# Fitting a minibinder to the helices and strands of YlqD

This site on the bacterial protein YlqD mixes oily and aromatic side chains with glutamines, acidic residues and the exposed backbone of a strand. A binder has to cover the greasy parts without depriving the polar groups of hydrogen bonds.

Target sequence: MAEKQKKAQIILKRQVVTKAVVTPKFKEFLTYELQENIKFYQNKIAEITTQINALSPADPMVQKLLAEKKEAEQYIQAEPSQRAFIKDLDMNSEYSQGPVEGFVTVSTGDNLYEKLGGVEVLVKDGIIMKITTQQSQFDKVTQ

Starting minibinder, 66 residues: SNVSEATKKRVISLGSALVDGKKVDLSVPELIALEFQVEVLNRFGNISDSELRSMVRAIERAKREN

The predicted pose of the binder on its target:
Amino acid sequence: MAEKQKKAQIILKRQVVTKAVVTPKFKEFLTYELQENIKFYQNKIAEITTQINALSPADPMVQKLLAEKKEAEQYIQAEPSQRAFIKDLDMNSEYSQGPVEGFVTVSTGDNLYEKLGGVEVLVKDGIIMKITTQQSQFDKVTQ
Amino acid sequence: SNVSEATKKRVISLGSALVDGKKVDLSVPELIALEFQVEVLNRFGNISDSELRSMVRAIERAKREN
Repeated sequence: MAEKQKKAQIILKRQVVTKAVVTPKFKEFLTYELQENIKFYQNKIAEITTQINALSPADPMVQKLLAEKKEAEQYIQAEPSQRAFIKDLDMNSEYSQGPVEGFVTVSTGDNLYEKLGGVEVLVKDGIIMKITTQQSQFDKVTQ
Repeated sequence: SNVSEATKKRVISLGSALVDGKKVDLSVPELIALEFQVEVLNRFGNISDSELRSMVRAIERAKREN
């Protein structure tokens, strides 16, 4: 006979994959992130220029700083292509944002492998549209 | 689909050519953009994690050689 335990529970980590629906707002967000990256490189160039101006021209650090400045300038020069690619993304496609850690409570009587199975969360404009439980590797192999 | 078929083919063709050691006439900014594009294709599942790692490594090498 199955006996329900007195809430013998632990919390375990599991992988959660988030995906975003490509919408006009999502493209605006990607463009905003691109603009913030460009601002970062612009500020880095200003900081590097200040550092170079404070050093003797013969200082070995000047060559390293000039190389870092050139690299930052090349990232800025890539912006038009990155912006155009964001515009070309298909509406309503699903963009993976990579895995994050989630938590799950497991109790006596639970199927451990079902509980530890991955979870996928589909988000549209900040709203969770769907939560899907992934089949565990144990279940895939033992079918 | 997640990007046009023409765009997908172009990006994969360029990434694959670099993995095969072929010379591609791309500037460093164009290589930076290509790296972004292969990363996005991976996010949509159009290229595997293994293919992405190979392409990124080849792109980074090409950036150093320019």

All structures and binding outcomes here were predicted by computation rather than measured.

At the start, the binder's second helix ran from the target's Gln74, past Phe85, to the strand carrying Tyr95 and Ser96. The binder's N-terminus hydrogen-bonded to the target's Asp90. Each change was made to the best binder so far, the incumbent.

## 1. Methionine in place of Val28

When methionine was introduced in place of Val28, predicted binding declined. Both side chains rested against the target's Gln74, so the longer, more flexible one found no new partner. A contact gained between the binder's Val3 and the target's Phe85 did not rescue the design.

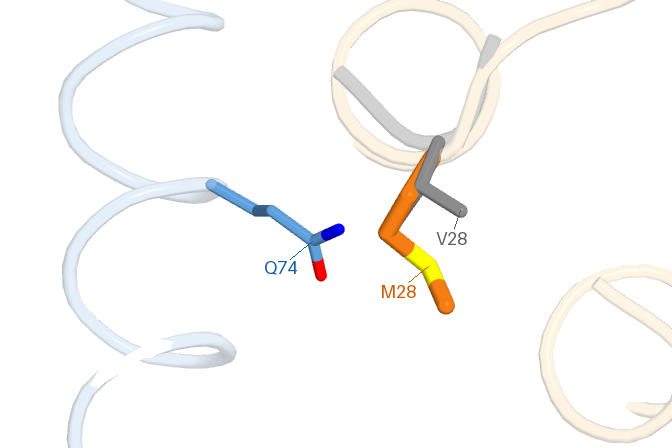
Methionine (orange) in place of Val28 (gray), with the target's Gln74 (blue). In every panel, a dashed line is a polar contact in that particular model; some don't hold up in repeat predictions, and the text doesn't count them.

## 2. Valine in place of Ile32

I'd call valine in place of Ile32 roughly neutral for predicted binding. The smaller residue kept the target's Tyr75 and Ala78 but lost Gln74, while the binder's Pro29 lost Ala78. These losses seemed tolerable here, and the starting design remained the incumbent.

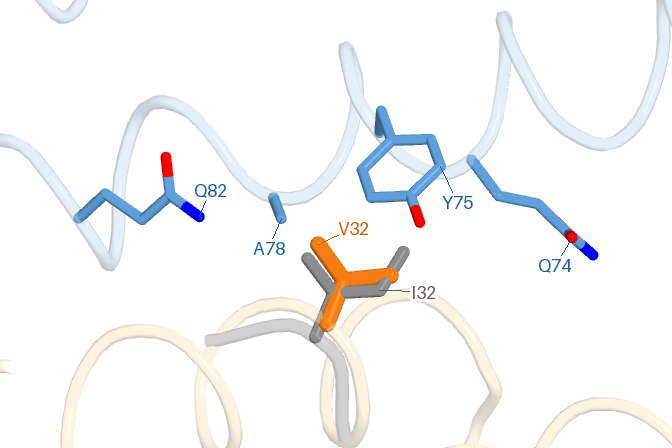
Valine in place of Ile32, with the target's Gln74, Tyr75, Ala78 and Gln82.

## 3. Tyrosine in place of Pro29

For tyrosine in place of Pro29, the direction of predicted binding was steeply downward. Proline had nestled against the target's Gln74, Gln77 and Ala78. A large aromatic ring may not fit there, but the variant could not be placed reliably, leaving its contacts unknown.

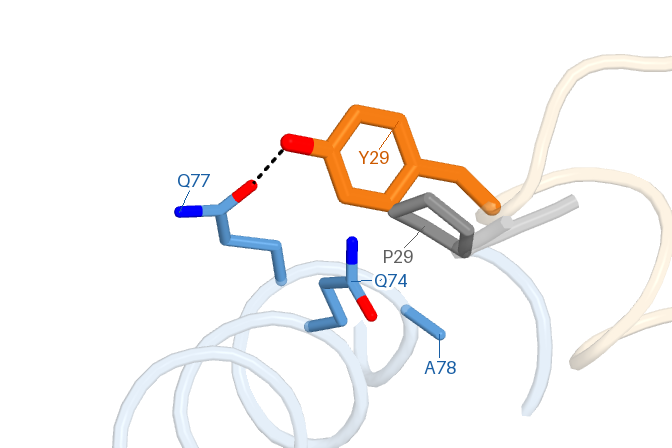
Tyrosine in place of Pro29, with the target's Gln74, Gln77 and Ala78.

## 4. Phenylalanine in place of Gln37

With phenylalanine installed in place of Gln37, the binder was predicted to be far inferior. Glutamine had lain against the target's Phe85. Two aromatic rings can pair well, yet no trustworthy bound arrangement emerged. Crowding is one possible cause.

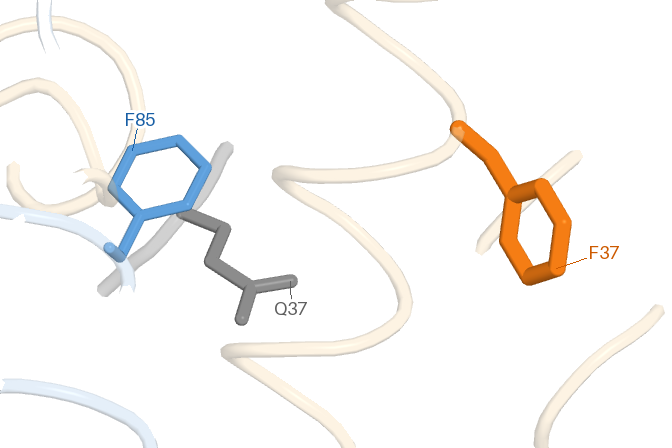
Phenylalanine in place of Gln37, overlaid on the incumbent's pose, with the target's Phe85.

## 5. Isoleucine in place of Val40

Swapping in isoleucine in place of Val40 gave a stronger predicted binder. Valine had touched only the target's Phe85, whereas isoleucine also reached Tyr95. One extra carbon apparently let it bridge aromatic rings on a helix and a strand. This design became the incumbent.

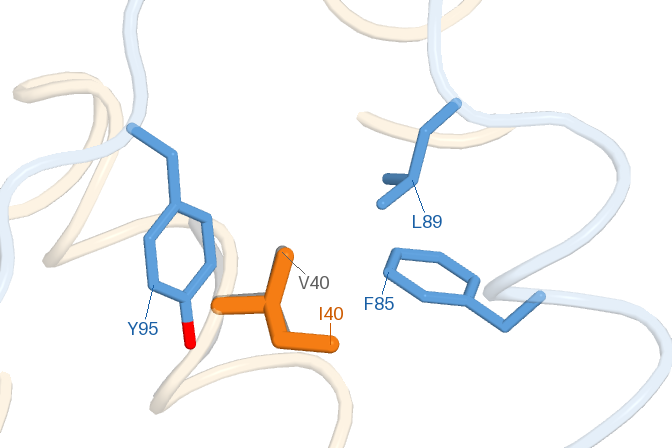
Isoleucine in place of Val40, with the target's Phe85, Leu89 and Tyr95.

## 6. Tryptophan in place of Arg43

Following the change to tryptophan in place of Arg43, the binder was expected to bind far more weakly. Tryptophan kept arginine's contact with the target's Tyr95 and its backbone pairing with Ser96, adding Leu30 and another hydrogen bond to Ser96. However, the binder's Ile40 lost Tyr95, suggesting that the new contacts came at the expense of neighbouring packing.

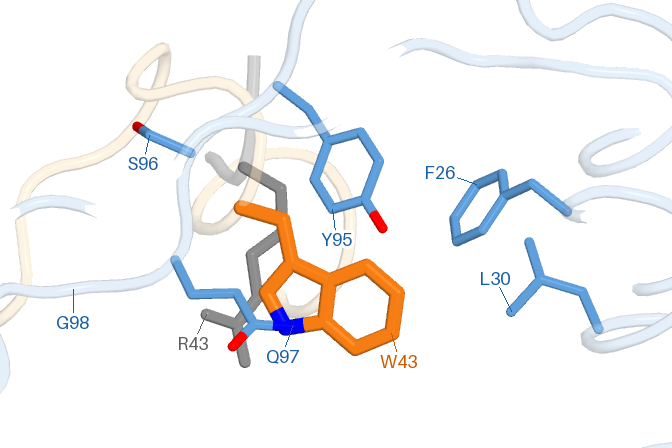
Tryptophan in place of Arg43, with target residues including Leu30, Tyr95 and Ser96.

## 7. Proline in place of Phe36

When proline was introduced in place of Phe36, predicted binding fell sharply. Phenylalanine had covered the target's Gln82, Phe85 and Ile86, while proline only grazed Gln82. The binder's Arg43 also lost its backbone bond to the target's Ser96, although the binder's Thr7 gained a hydrogen bond to the target's Asp88. Besides removing a broad hydrophobic surface, proline may have distorted the helix, since it lacks a backbone NH.

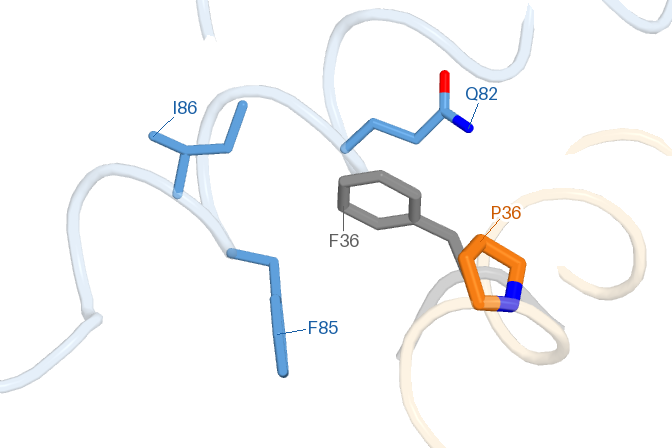
Proline in place of Phe36, with the target's Gln82, Phe85 and Ile86.

## 8. Tyrosine in place of Phe44

I'd call tyrosine in place of Phe44 a heavy loser for predicted binding. The ring stayed against the target's Leu89, Ser93, Glu94 and Tyr95, lost Val22, and gained a hydrogen bond to Ser93. Perhaps making room for the hydroxyl and stripping away its water cost more than that bond repaid.

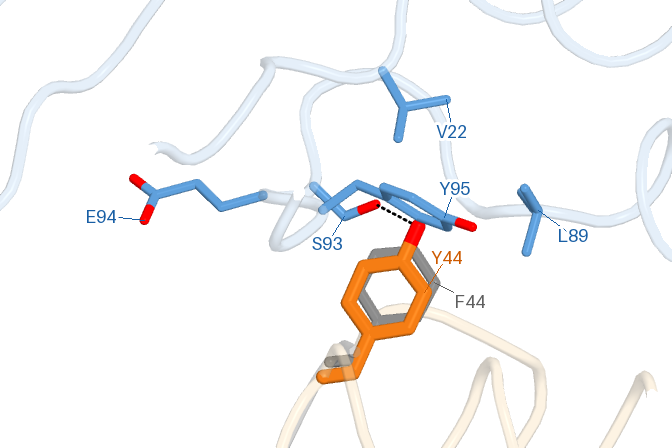
Tyrosine in place of Phe44, with the target's Val22, Leu89, Ser93, Glu94 and Tyr95.

## 9. Valine in place of Arg43

For valine in place of Arg43, computed binding pointed sharply downward. Valine preserved the contact with the target's Tyr95 and the backbone bond to Ser96. Elsewhere, the binder's Ile40 again lost Tyr95, and its Lys63 lost a hydrogen bond to the target's Tyr75. Arginine may help seat the surrounding interface.

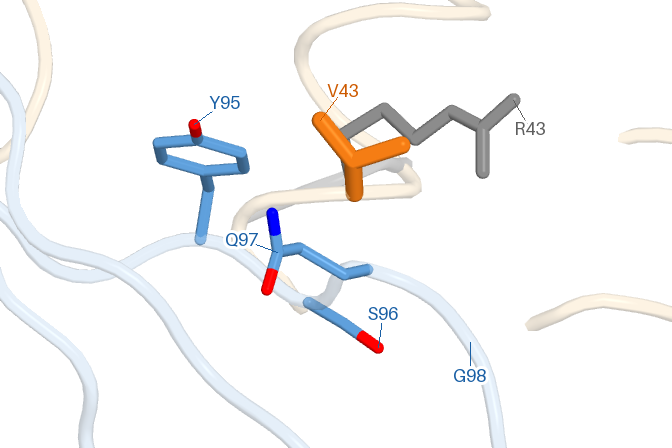
Valine in place of Arg43, with the target's strand from Tyr95 to Gly98.

## 10. Tryptophan in place of Phe36

With tryptophan installed in place of Phe36, the binder was predicted to be superior. It met the same target residues, Gln82, Phe85 and Ile86, and the larger ring plausibly covered them more fully. The binder's Thr7 also gained a hydrogen bond to the target's Asp88. Trp36 joined Ile40 in the incumbent.

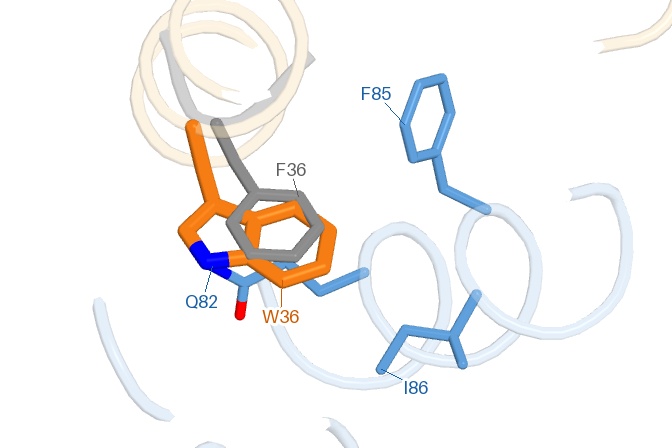
Tryptophan in place of Phe36, with the target's Gln82, Phe85 and Ile86.

## 11. Threonine in place of Ile40

Swapping in threonine in place of Ile40 left a weaker predicted binder. Threonine held on to the target's Phe85 but no longer reached Tyr95. A shorter, more polar side chain seemed poorly suited to spanning those rings.

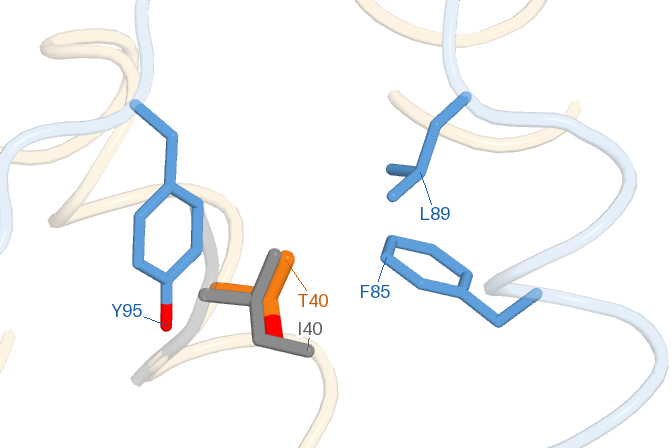
Threonine in place of Ile40, with the target's Phe85, Leu89 and Tyr95.

## 12. Valine in place of Ile32

Following the change to valine in place of Ile32, now alongside Trp36 and Ile40, the binder was expected to bind far more weakly. As in design 2, valine kept the target's Tyr75 and Ala78 and lost Gln74. The contacts do not explain the much larger penalty, but a change tolerated in one background can evidently be costly in another.

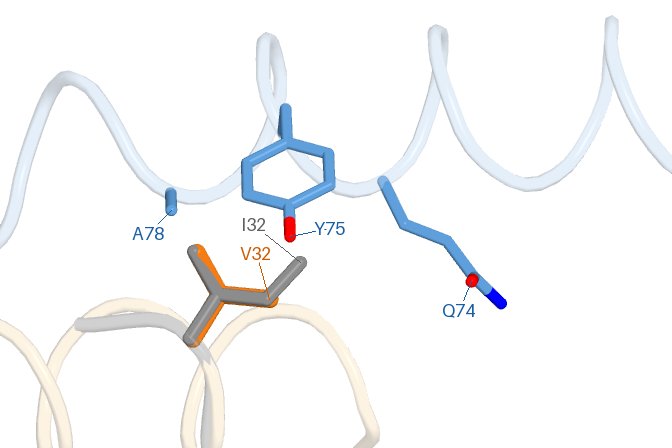
Valine in place of Ile32, with the target's Gln74, Tyr75 and Ala78.

## 13. Leucine in place of Phe44

When leucine was introduced in place of Phe44, predicted binding improved. Leucine kept only the target's Tyr95, giving up Val22, Leu89, Ser93 and Glu94. Meanwhile, the binder's Trp36 traded the target's Phe85 and Ile86 for Leu34, Tyr75 and Ala78. The smaller residue may have allowed a better fit two helical turns away. Leu44 was carried forward with Trp36 and Ile40.

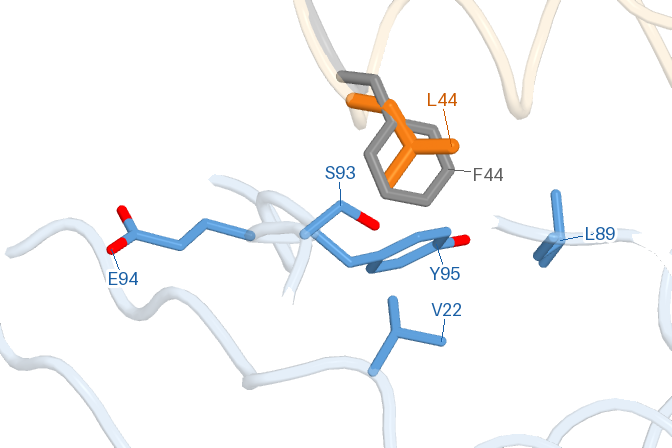
Leucine in place of Phe44, with the target's Val22, Leu89, Ser93, Glu94 and Tyr95.

## 14. Methionine in place of Arg43

I'd call methionine in place of Arg43 a loser for predicted binding, by a wide margin. In this incumbent, arginine lay against the target's Tyr95 and Ser96, bonding to the Ser96 backbone through both its backbone and its side chain. Methionine, whose side chain cannot donate such a bond, merely brushed those residues and the target's Phe26. The binder's Ile40 also exchanged the target's Tyr95 for Leu30.

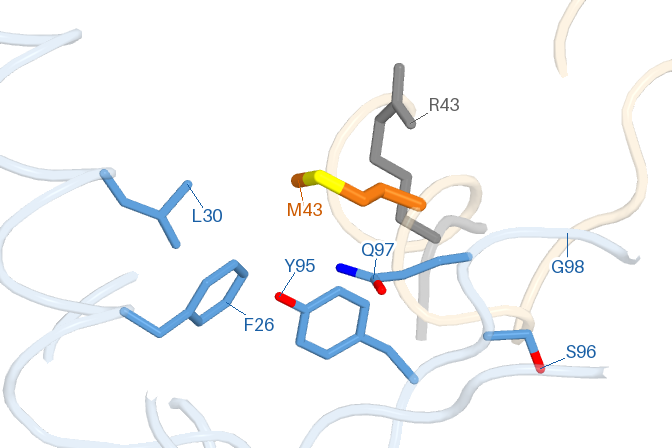
Methionine in place of Arg43, with target residues including Phe26, Leu30, Tyr95 and Ser96.

## 15. Asparagine in place of Val28

For asparagine in place of Val28, predicted binding showed no clear movement. Contact with the target's Gln74 persisted, and the binder's Ser4 gained one with the target's Asp90. A compact polar residue seemed acceptable beside glutamine, but the incumbent kept its valine.

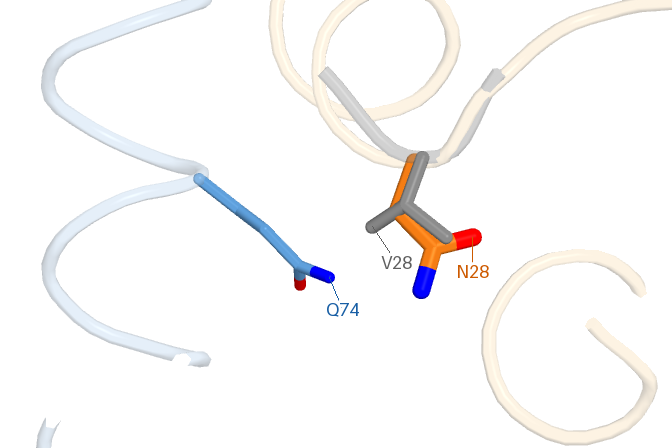
Asparagine in place of Val28, with the target's Gln74.

## 16. Tyrosine in place of Arg43

With tyrosine installed in place of Arg43, the binder was modelled as far inferior. The ring leaned on the target's Phe26 and Tyr95, but the hydrogen bonds to Ser96 vanished. The binder's Ile40 gained the target's Leu30 while losing Leu89 and Tyr95. Aromatic contact apparently could not replace arginine's support of this region.

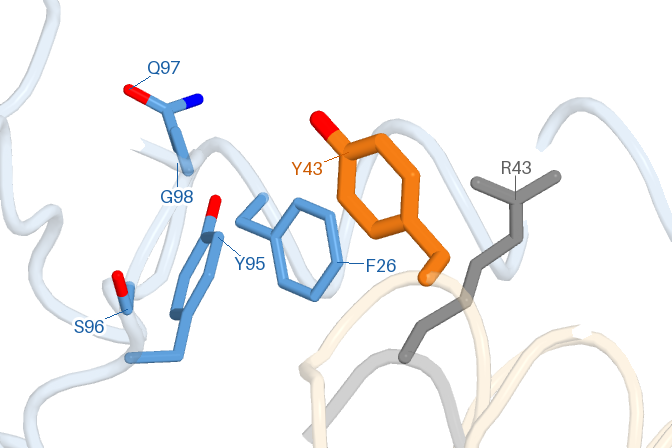
Tyrosine in place of Arg43, with target residues including Phe26, Tyr95 and Ser96.

## 17. Alanine in place of Ile40

Swapping in alanine in place of Ile40 produced a weaker predicted binder. Alanine retained the target's Phe85 but lost Leu89 and Tyr95. The binder's Trp36 returned to the target's Phe85 and Ile86, leaving Leu34, Tyr75 and Ala78. Bulk at position 40 thus seemed to matter both for reach and for where the tryptophan settled.

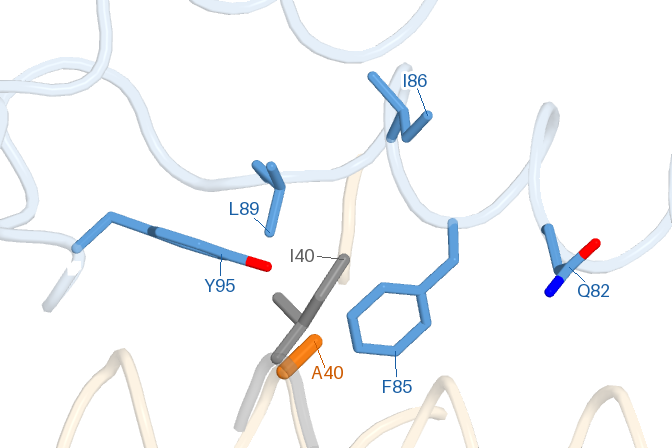
Alanine in place of Ile40, with target residues including Phe85, Ile86, Leu89 and Tyr95.

## What YlqD wants from a binder

The best overall was design 13, carrying Trp36, Ile40 and Leu44. It was predicted to bind far better than the start, with a confidently modelled interface.

Final sequence: SNVSEATKKRVISLGSALVDGKKVDLSVPELIALEWQVEILNRLGNISDSELRSMVRAIERAKREN

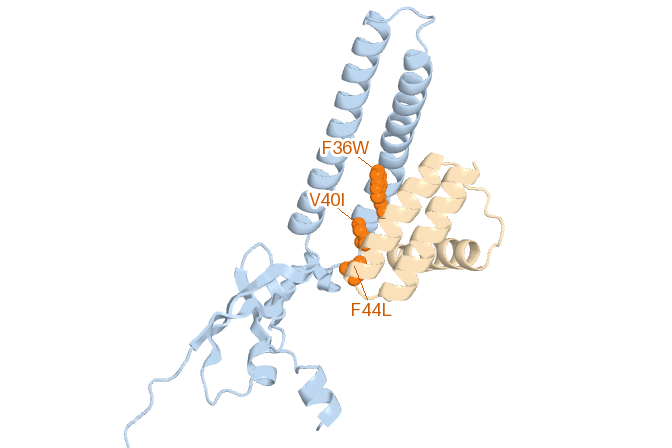
The final complex, with the target pale blue, the binder pale orange and the changed side chains as orange spheres.

The predictions favor a hydrophobic stripe along the binder's second helix. It includes isoleucine at 32 against the target's Gln74, Tyr75 and Ala78, tryptophan at 36 against the target's helices, and isoleucine at 40 spanning Phe85, Leu89 and Tyr95. At binder position 44, they prefer leucine to phenylalanine and disfavor tyrosine.

They also favor arginine at binder position 43, bonded to the target's strand at Ser96. Every replacement tried fared far worse and separated the binder's Ile40 from the target's Tyr95. Binder position 28 accepted compact valine or asparagine better than methionine.

The predictions argue against shrinking binder residues 32 or 40, putting proline at 36, or replacing Pro29 or Gln37 with the aromatics tried. They also reward judging each change by the whole interface, since a residue's own contacts did not reliably track the outcome.